The target is a DUF2488 family protein from an unclassified Synechococcus: MDTYYFVAASERFLTEEEPLEEVLRERARDYSEKGKTIDFWLVRQPRFLDCDELTDQTKAVPRPAAAVISTDSTFIDFMKLRLEYVLKGSFNAPSAAVPDPLASNQTT

The starting binder is a nanobody, numbered sequentially along its chain: EVQLVESGGGVVQPGGSLRLSCAASGSSIAGKVLAWYRQAPGKQRELVALINTDGETYSADSVKGRFTISRVNAKDTVYLQMNSLRPEDTALYYCYMMSKRGIFVDIYWGQGTLVTVSS

The predicted pose of the binder on its target:
């Protein structure tokens, strides 16, 4: 079990209105150059947002939603500052409530 | 191209058993997260059971003790053993595979296999 940190907003905001994908790809390139294992992900329609333990926090996030998820809390703090209008939070996984931290309800 | 093909659905009486199979092609299932979801008419698709890359399994409370997910990586196949079936288990059952591709996840769904539990 690990702690996962996230920022969440509508899918449109995170994937269309912000140049977030480019920022994340640049960070991934830096990880690759340094031999680091990826510890952050962009997930569309993440399942964890709808688990019972989080619904009070996440109900204000418009659906369909997306999230940037990471085990690096400092990176997520940076993302919250960069993106201003996102929900920041955390959860533990795997658990009965969240069997897979990266599961998505997205259909192809 | 990656495809997931479910089989084993059918009509069964309450208390009966079925085993669902999901065969993957175009990708190995090794290193991937596998799951079964189901969707009953008028309801949202829900997770039934999940098996992670380490072989740990998780089940919804509604099926705990009755359904068992398993995987055989050498056959690229995931199974759902369904015992003590109830009418409320009637649904279209979907195979699910998640793989990581760098910072992205790729999600694959099968087309579903119908399970009907009725007398």
């Amino acid at each position: 079990m690990d702690t996962y940190y996230f920022v969440a907003a509508s899918e449109r905001f995170l994937t269309e209105e912000e140049p977030l994908e480019e920022v994340l790809r640049e960070r991934a390139r830096d990880y690759s150059e340094k031999g680091k294992t990826i510890d952050f992900w962009l997930v569309r329609q993440p399942r964890f947002l709808d688990c019972d333990e989080l619904t009070d926090q996440t109900k204000a996030v418009p659906r369909p939603a997306a999230a940037v998820i990471s085990t690096d809390s400092t990176f997520i703090d940076f993302m919250k500052l960069r993106l201003e209008y996102v929900l920041k939070g955390s959860f533990n996984a795997p658990s009965a409530a969240v069997p897979d931290p990266l599961a998505s309800n997205q259909t192809t | 191209e990656v495809q997931l093909v479910e089989s084993g659905g059918g009509v069964v009486q309450p208390g009966g058993s079925l085993r669902l199979s999901c065969a993957a092609s175009g990708s190995s299932i090794a290193g991937k997260v596998l799951a079964w979801y189901r969707q009953a008419p008028g309801k949202q698709r829900e997770l039934v059971a999940l098996i992670n890359t380490d072989g740990e399994t998780y089940s919804a409370d509604s099926v705990k003790g009755r359904f068992t997910i398993s995987r055989v990586n050498a056959k690229d196949t995931v199974y759902l053993q369904m015992n003590s079936l109830r009418p409320e288990d009637t649904a279209l059952y979907y195979c699910y595979m998640m793989s990581k591709r760098g910072i992205f996840v790729d999600i694959y769904w099968g087309q579903g296999t119908l399970v009907t539990v009725s007398s």

The site has two main parts. The target's helical Glu21, Leu24 and Arg25, with Ile38 and the strand from Phe40 to Val43, receive residues 103 to 105 of the binder's CDR3. A target loop running from Pro94 to Thr107 meets side chains from all three CDRs and the framework. Every structure and outcome here is a computed prediction, with no experimental measurement behind it. Each candidate is built on the incumbent, the best design so far, and compared with it.

## Candidate 1: positions 58 and 96

Tyr58Trp + Tyr96Leu scores far below the starting design. In the incumbent, CDR2's Tyr58 rests on the target's Pro94, Ser95 and Pro99, while CDR3's Tyr96 hydrogen-bonds to the backbone of target Ser104. Leucine cannot make that side-chain bond, and tryptophan needs more room. The candidate cannot be placed reliably on the target, so either mutation could be responsible.

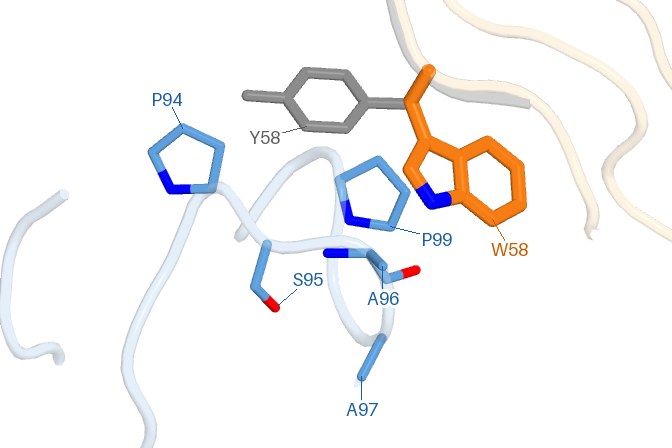
Tyr58Trp, overlaid on the incumbent's pose near target Pro94, Ser95 and Pro99, with the old side chain gray, the new one orange and the target blue. Only one of the repeated predictions is pictured each time, with dashes for its possible hydrogen bonds; the text goes by what most predictions agree on, which may be fewer bonds.

## Candidate 2: positions 58 and 107

Tyr58Phe + Ile107Val is predicted to bind more tightly and becomes the incumbent. Phe58 keeps the contacts with target Pro94, Ser95 and Pro99, suggesting that the ring matters more than the hydroxyl on this proline-rich surface. CDR3's shorter Val107 only brushes target Ser104 and Gln106, while framework Trp109 gains packing against Gln106. Neither mutation can be credited alone.

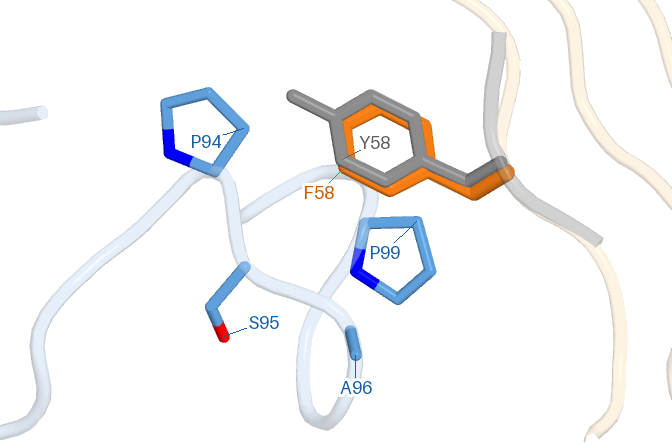
Tyr58Phe beside target Pro94, Ser95 and Pro99.

## Candidate 3: positions 57, 100, 102 and 104

Thr57Ile + Lys100Leu + Gly102Leu + Phe104Leu is a better predicted binder, and all four mutations carry forward. Gly102 hardly reached the target, whereas leucine there lies against its Ala28 and Ile38, a plausible hydrophobic gain. Leu104 keeps phenylalanine's contacts with target Glu21 and Leu42 but leaves Arg25. Leu100, like the lysine before it, touches the target's own Leu102, and position 57 makes no lasting contact in either form. Framework Tyr37 also gains a hydrogen bond to target Arg47, though some packing is lost elsewhere.

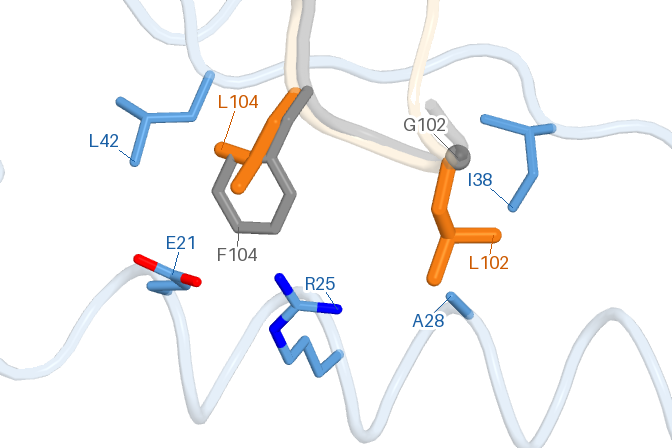
Phe104Leu and Gly102Leu with target Glu21, Arg25, Ala28, Ile38 and Leu42.

## Candidate 4: positions 52, 100, 102 and 103

For Asn52Phe + Leu100Lys + Leu102Gly + Ile103Val, the predicted effect is strongly negative. No dependable complex emerges. The candidate reverses two recent mutations and puts a large ring where CDR2's Asn52 skimmed target Pro94, Pro99 and Asp100. It also shortens Ile103, which nestles among target Leu24, Ile38 and Phe40. Their separate effects cannot be told apart.

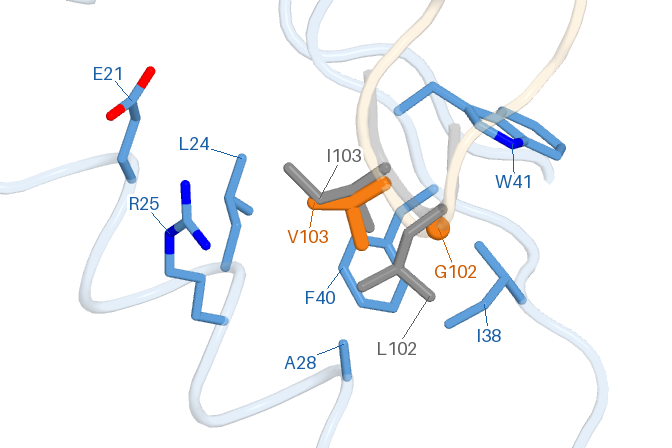
Ile103Val and Leu102Gly near target Leu24, Ala28, Ile38 and Phe40.

## Candidate 5: position 103

Ile103Leu is predicted to be highly deleterious, leaving the binding pose uncertain. Besides its hydrophobic packing, Ile103 forms a backbone-to-backbone hydrogen bond with Leu42 in the target's strand. Leucine is the same size but branches one carbon farther out, so the result suggests that this spot demands a particular shape as well as hydrophobicity.

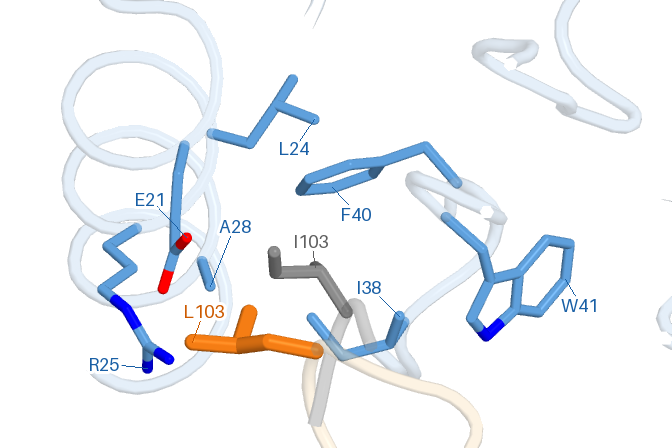
Ile103Leu, overlaid on the incumbent's pose among target Leu24, Ile38 and Phe40.

## Candidate 6: positions 58, 96, 102 and 104

Phe58Leu + Tyr96Leu + Leu102Phe + Leu104Asn scores far below the incumbent, with no trustworthy placement. It removes the ring that faces the target's prolines and the hydroxyl that bonds to target Ser104. It also puts a bulkier residue where the binder met target Ala28 and Ile38, and a polar one where it met Leu42. Any of these could contribute.

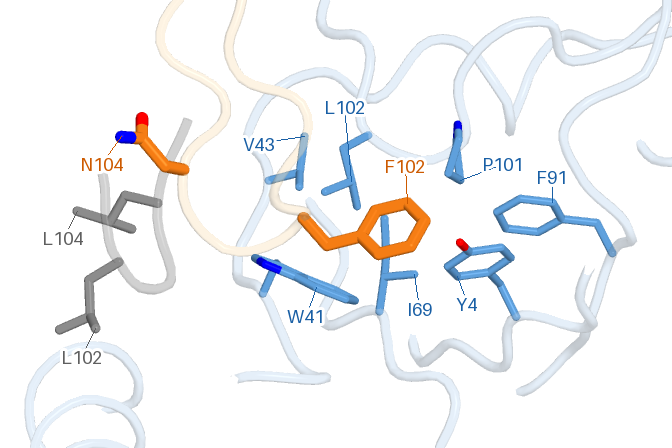
Leu102Phe and Leu104Asn, overlaid on the incumbent's pose, with target Trp41, Val43, Phe91 and Leu102 among the residues drawn.

## Candidate 7: positions 101 and 104

Arg101Ser + Leu104Glu is a much poorer predicted binder, and its pose is unresolved. CDR3's Arg101 sits near target Arg25, so removing its charge might seem helpful. Glutamate at 104, however, would bring a negative charge toward target Glu21 and give up hydrophobic contact with Leu42. That could outweigh any relief, although Arg101 may have a role of its own.

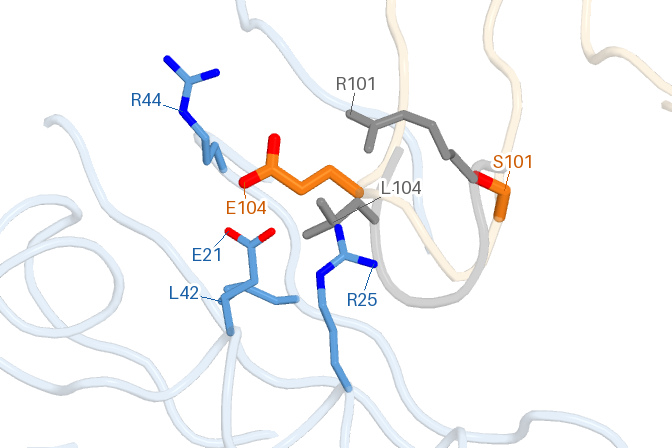
Leu104Glu and Arg101Ser, overlaid on the incumbent's pose near target Glu21, Arg25 and Leu42.

## Candidate 8: positions 33, 56, 98 and 100

Val33Leu + Glu56Pro + Met98Phe + Leu100Val is predicted to bind much more weakly. CDR1's Leu33 still meets target Asp100, and CDR3's Phe98 keeps methionine's contacts with target Leu102 and Ala103. Val100 only grazes target Trp41 and Leu102, and Pro56 loses glutamate's faint touch on Pro94. These modest changes do not readily explain so large a drop.

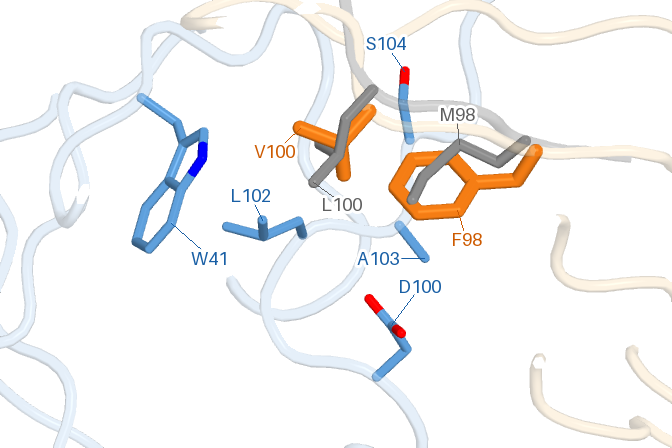
Met98Phe and Leu100Val beside target Trp41, Asp100, Leu102 and Ala103.

## Candidate 9: positions 56, 58, 98 and 104

The predicted effect of Glu56Arg + Phe58Tyr + Met98Asn + Leu104Thr is strongly negative. Asn98 trades packing for hydrogen bonds to target Asp100 and the backbone of target Leu102, while Arg56 stays peripheral. Thr104 scarcely reaches target Glu21 and Leu42, and Tyr58 shifts from Pro94 toward Ala96. The binder's Leu50 and Val105 also lose target Pro99 and Val43, respectively. The new hydrogen bonds apparently cannot make up for the lost packing.

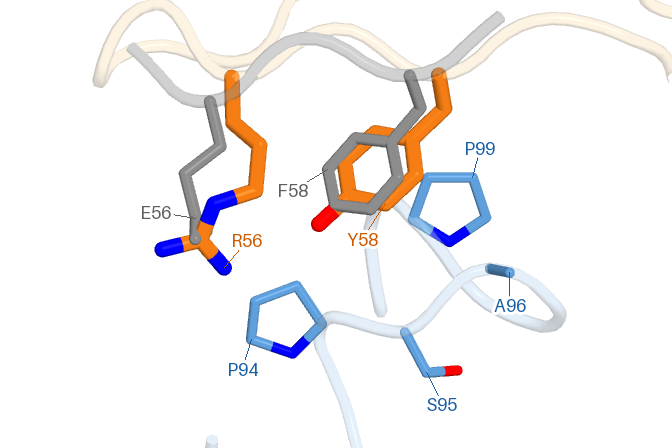
Phe58Tyr and Glu56Arg near target Pro94, Ser95, Ala96 and Pro99.

## Candidate 10: position 103

Ile103Val on its own scores far below the incumbent. Valine still touches target Leu24, Ile38 and Phe40 and keeps the backbone bond to Leu42, so the contacts alone do not explain the loss. With one carbon fewer, it probably fills the space less completely. Together with the leucine result, this suggests that both size and branching matter here.

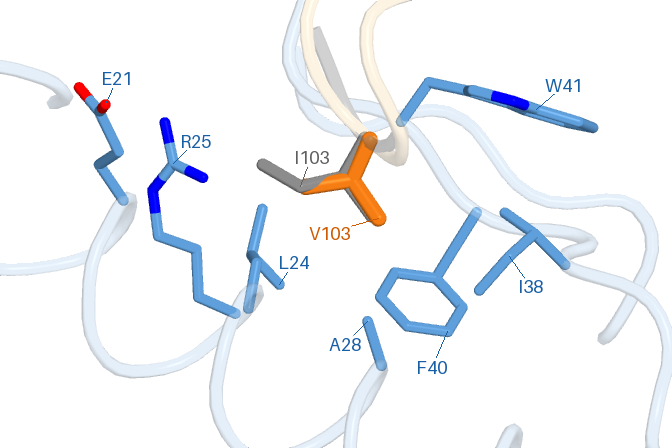
Ile103Val among target Leu24, Ile38 and Phe40.

## Candidate 11: position 98

Met98Arg is predicted to bind much more tightly and becomes the incumbent. Methionine lay against target Leu102 and Ala103. Arginine keeps the Leu102 contact and adds a salt bridge to target Asp100, although the binder's Leu100 loses its own contact with that leucine. The likely advantage is a long, partly nonpolar side chain ending in a positive charge, a combination that neither phenylalanine nor asparagine offered.

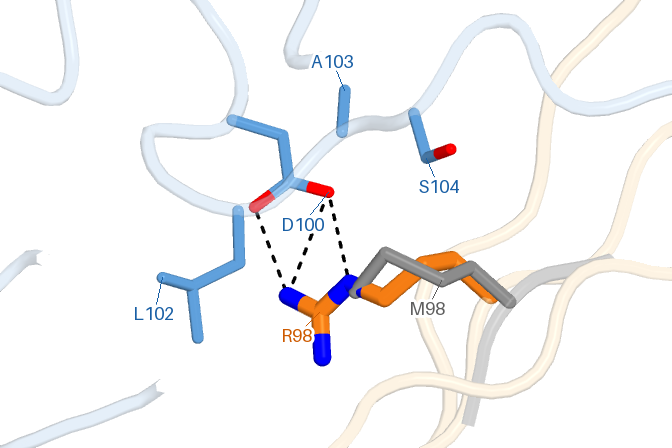
Met98Arg beside target Asp100, Leu102 and Ala103.

## Candidate 12: position 107

Val107Arg is predicted to be highly deleterious. Valine by now sits against target Ser104 and Gln106. Arginine keeps both, reaches Thr107 and hydrogen-bonds to the backbone of Gln106, so the contacts do not account for the result. One possibility is the cost of confining a flexible, charged side chain with no acidic partner.

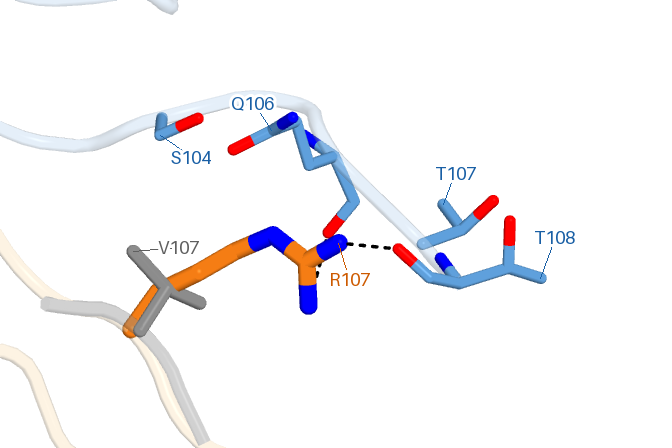
Val107Arg along target Ser104, Gln106 and Thr107.

## Candidate 13: position 50

Leu50Lys makes a much poorer predicted binder. CDR2's Leu50 rests on target Pro99, and lysine replaces that packing with a hydrogen bond to the proline's backbone. Despite some new contacts elsewhere, Val33 loses target Asp100, Phe58 loses Pro94, and Tyr37 loses its bond to Arg47. A charge in this nonpolar spot seems to disturb the surrounding fit.

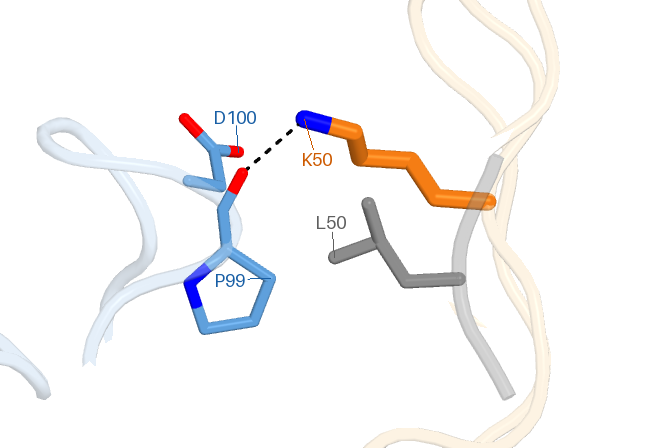
Leu50Lys beside target Pro99 and Asp100.

## Candidate 14: position 104

Leu104Tyr is predicted to be about neutral, so leucine stays. Tyrosine leans on target Glu21 and hydrogen-bonds to it, but gives up Leu42. The binder's Arg101 is no longer close to target Arg25 and Leu100 regains target Leu102, while Val105 loses Val43. The gains and losses appear to cancel.

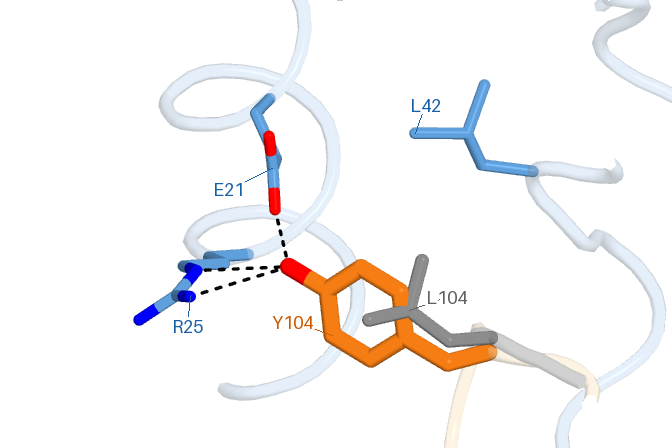
Leu104Tyr near target Glu21, Arg25 and Leu42.

## Candidate 15: positions 98 and 104

Arg98Pro + Leu104Lys is predicted to bind far more weakly. Lys104 forms a salt bridge with target Glu21 but loses Leu42, and the binder's contacts from Val105 to Val43 and from Val107 to Ser104 disappear. Pro98 loses the salt bridge to target Asp100 and the packing against target Leu102. Given arginine's earlier effect, its removal is the likelier cause, though lysine's contribution remains unknown.

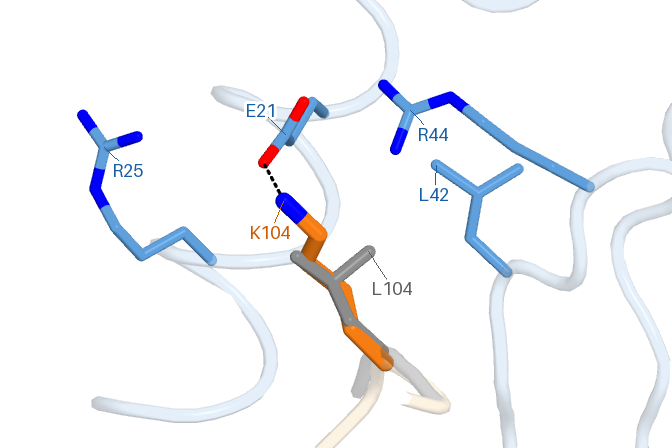
Leu104Lys near target Glu21, Arg25 and Leu42.

## Candidate 16: positions 30, 58, 98 and 102

Ala30Ser + Phe58Tyr + Arg98Pro + Leu102Gly scores well below the incumbent, a large drop. CDR1's position 30 stays clear of the target, and Tyr58 keeps phenylalanine's contacts. The likelier costs lie in CDR3, where Pro98 again forfeits the salt bridge, Gly102 gives up the packing against target Ala28 and Ile38, and Val105 loses target Val43.

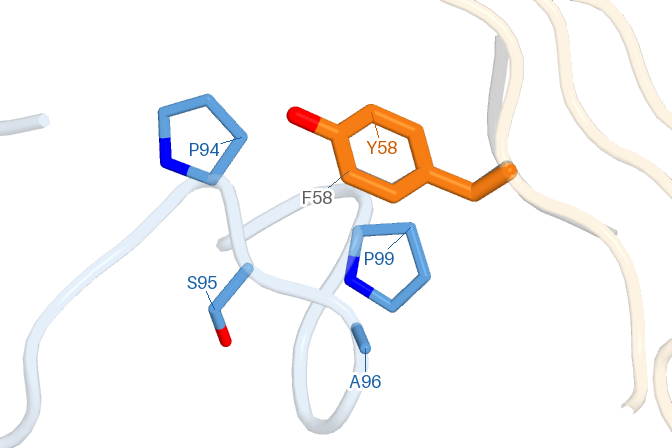
Phe58Tyr beside target Pro94, Ser95 and Pro99.

## Candidate 17: positions 50, 96, 102 and 104

Leu50Met + Tyr96Trp + Leu102Val + Leu104Asn has a strongly negative predicted effect and yields no reliable pose. It alters the side chains that met target Pro99, Ser104, Ala28, Ile38 and Leu42 all at once. Losing Tyr96's hydroxyl and Leu104's hydrophobic surface recalls candidate 6, but neither loss is isolated.

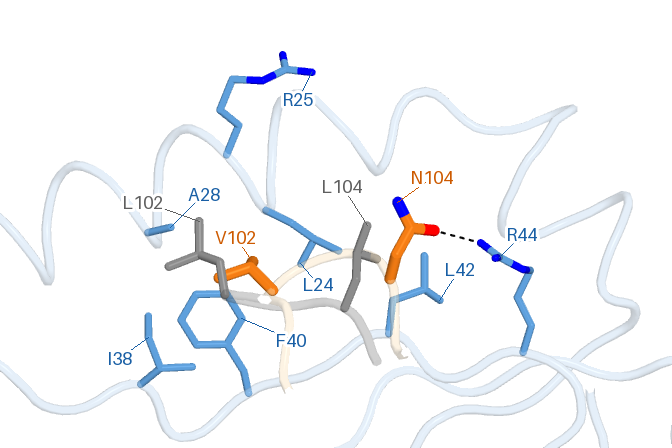
Leu102Val and Leu104Asn near target Arg25, Ala28, Ile38 and Leu42.

## Candidate 18: positions 33, 98, 102 and 105

Val33Phe + Arg98His + Leu102Gly + Val105Asp is predicted to be highly deleterious, with no credible placement on the target. Histidine is shorter than arginine and usually uncharged, making it a poor substitute opposite target Asp100, which phenylalanine at 33 might also crowd. Glycine removes the side chain that met target Ala28 and Ile38, and aspartate would put a charge against hydrophobic Val43. The cause cannot be narrowed further.

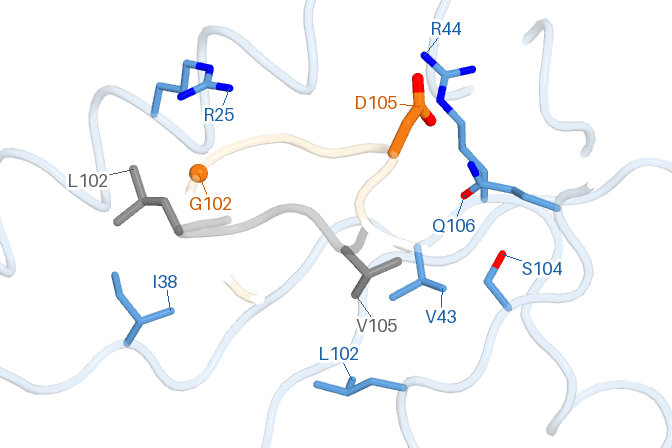
Val105Asp and Leu102Gly, overlaid on the incumbent's pose near target Ile38, Val43 and Leu102.

## The final design

Candidate 11 is the best overall. It carries Thr57Ile + Tyr58Phe + Met98Arg + Lys100Leu + Gly102Leu + Phe104Leu + Ile107Val, has a confidently modelled interface, and is predicted to bind much more tightly than the starting design.

Its sequence is: EVQLVESGGGVVQPGGSLRLSCAASGSSIAGKVLAWYRQAPGKQRELVALINTDGEIFSADSVKGRFTISRVNAKDTVYLQMNSLRPEDTALYYCYMRSLRLILVDVYWGQGTLVTVSS

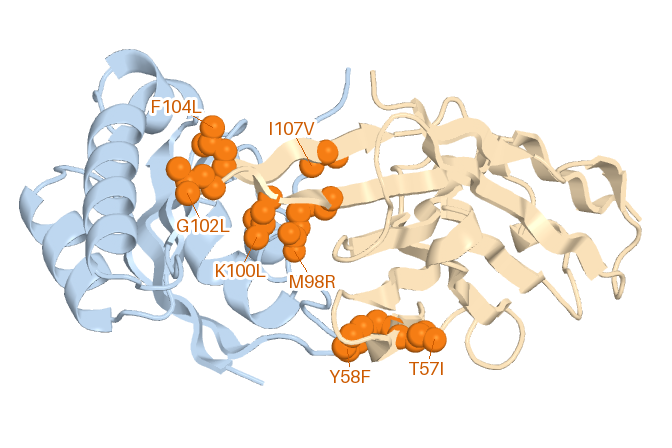
The final complex, with the target pale blue, the binder pale orange and the side chains that differ from the start as orange spheres.

The predictions favor a binder whose CDR3 fits closely against the target's helix and strand. The clearest preference is for isoleucine at 103, set among target Leu24, Ile38 and Phe40 with its backbone bonded to Leu42. Around it, the best design has Leu102 against target Ala28 and Ile38, and Val105 against Val43, although neither is tested alone. Position 104 accepts leucine or tyrosine beside target Glu21.

Along the target's long loop, the predictions favor arginine at 98 to pair with Asp100, nonpolar leucine at 50 against Pro99, and a compact residue such as valine at 107. More tentatively, they favor phenylalanine at 58 against the prolines and keeping Tyr96's bond to the Ser104 backbone. They argue against leucine or valine at 103, lysine at 50 and arginine at 107, and more generally against trading close nonpolar packing for an extra hydrogen bond unless the surrounding fit survives.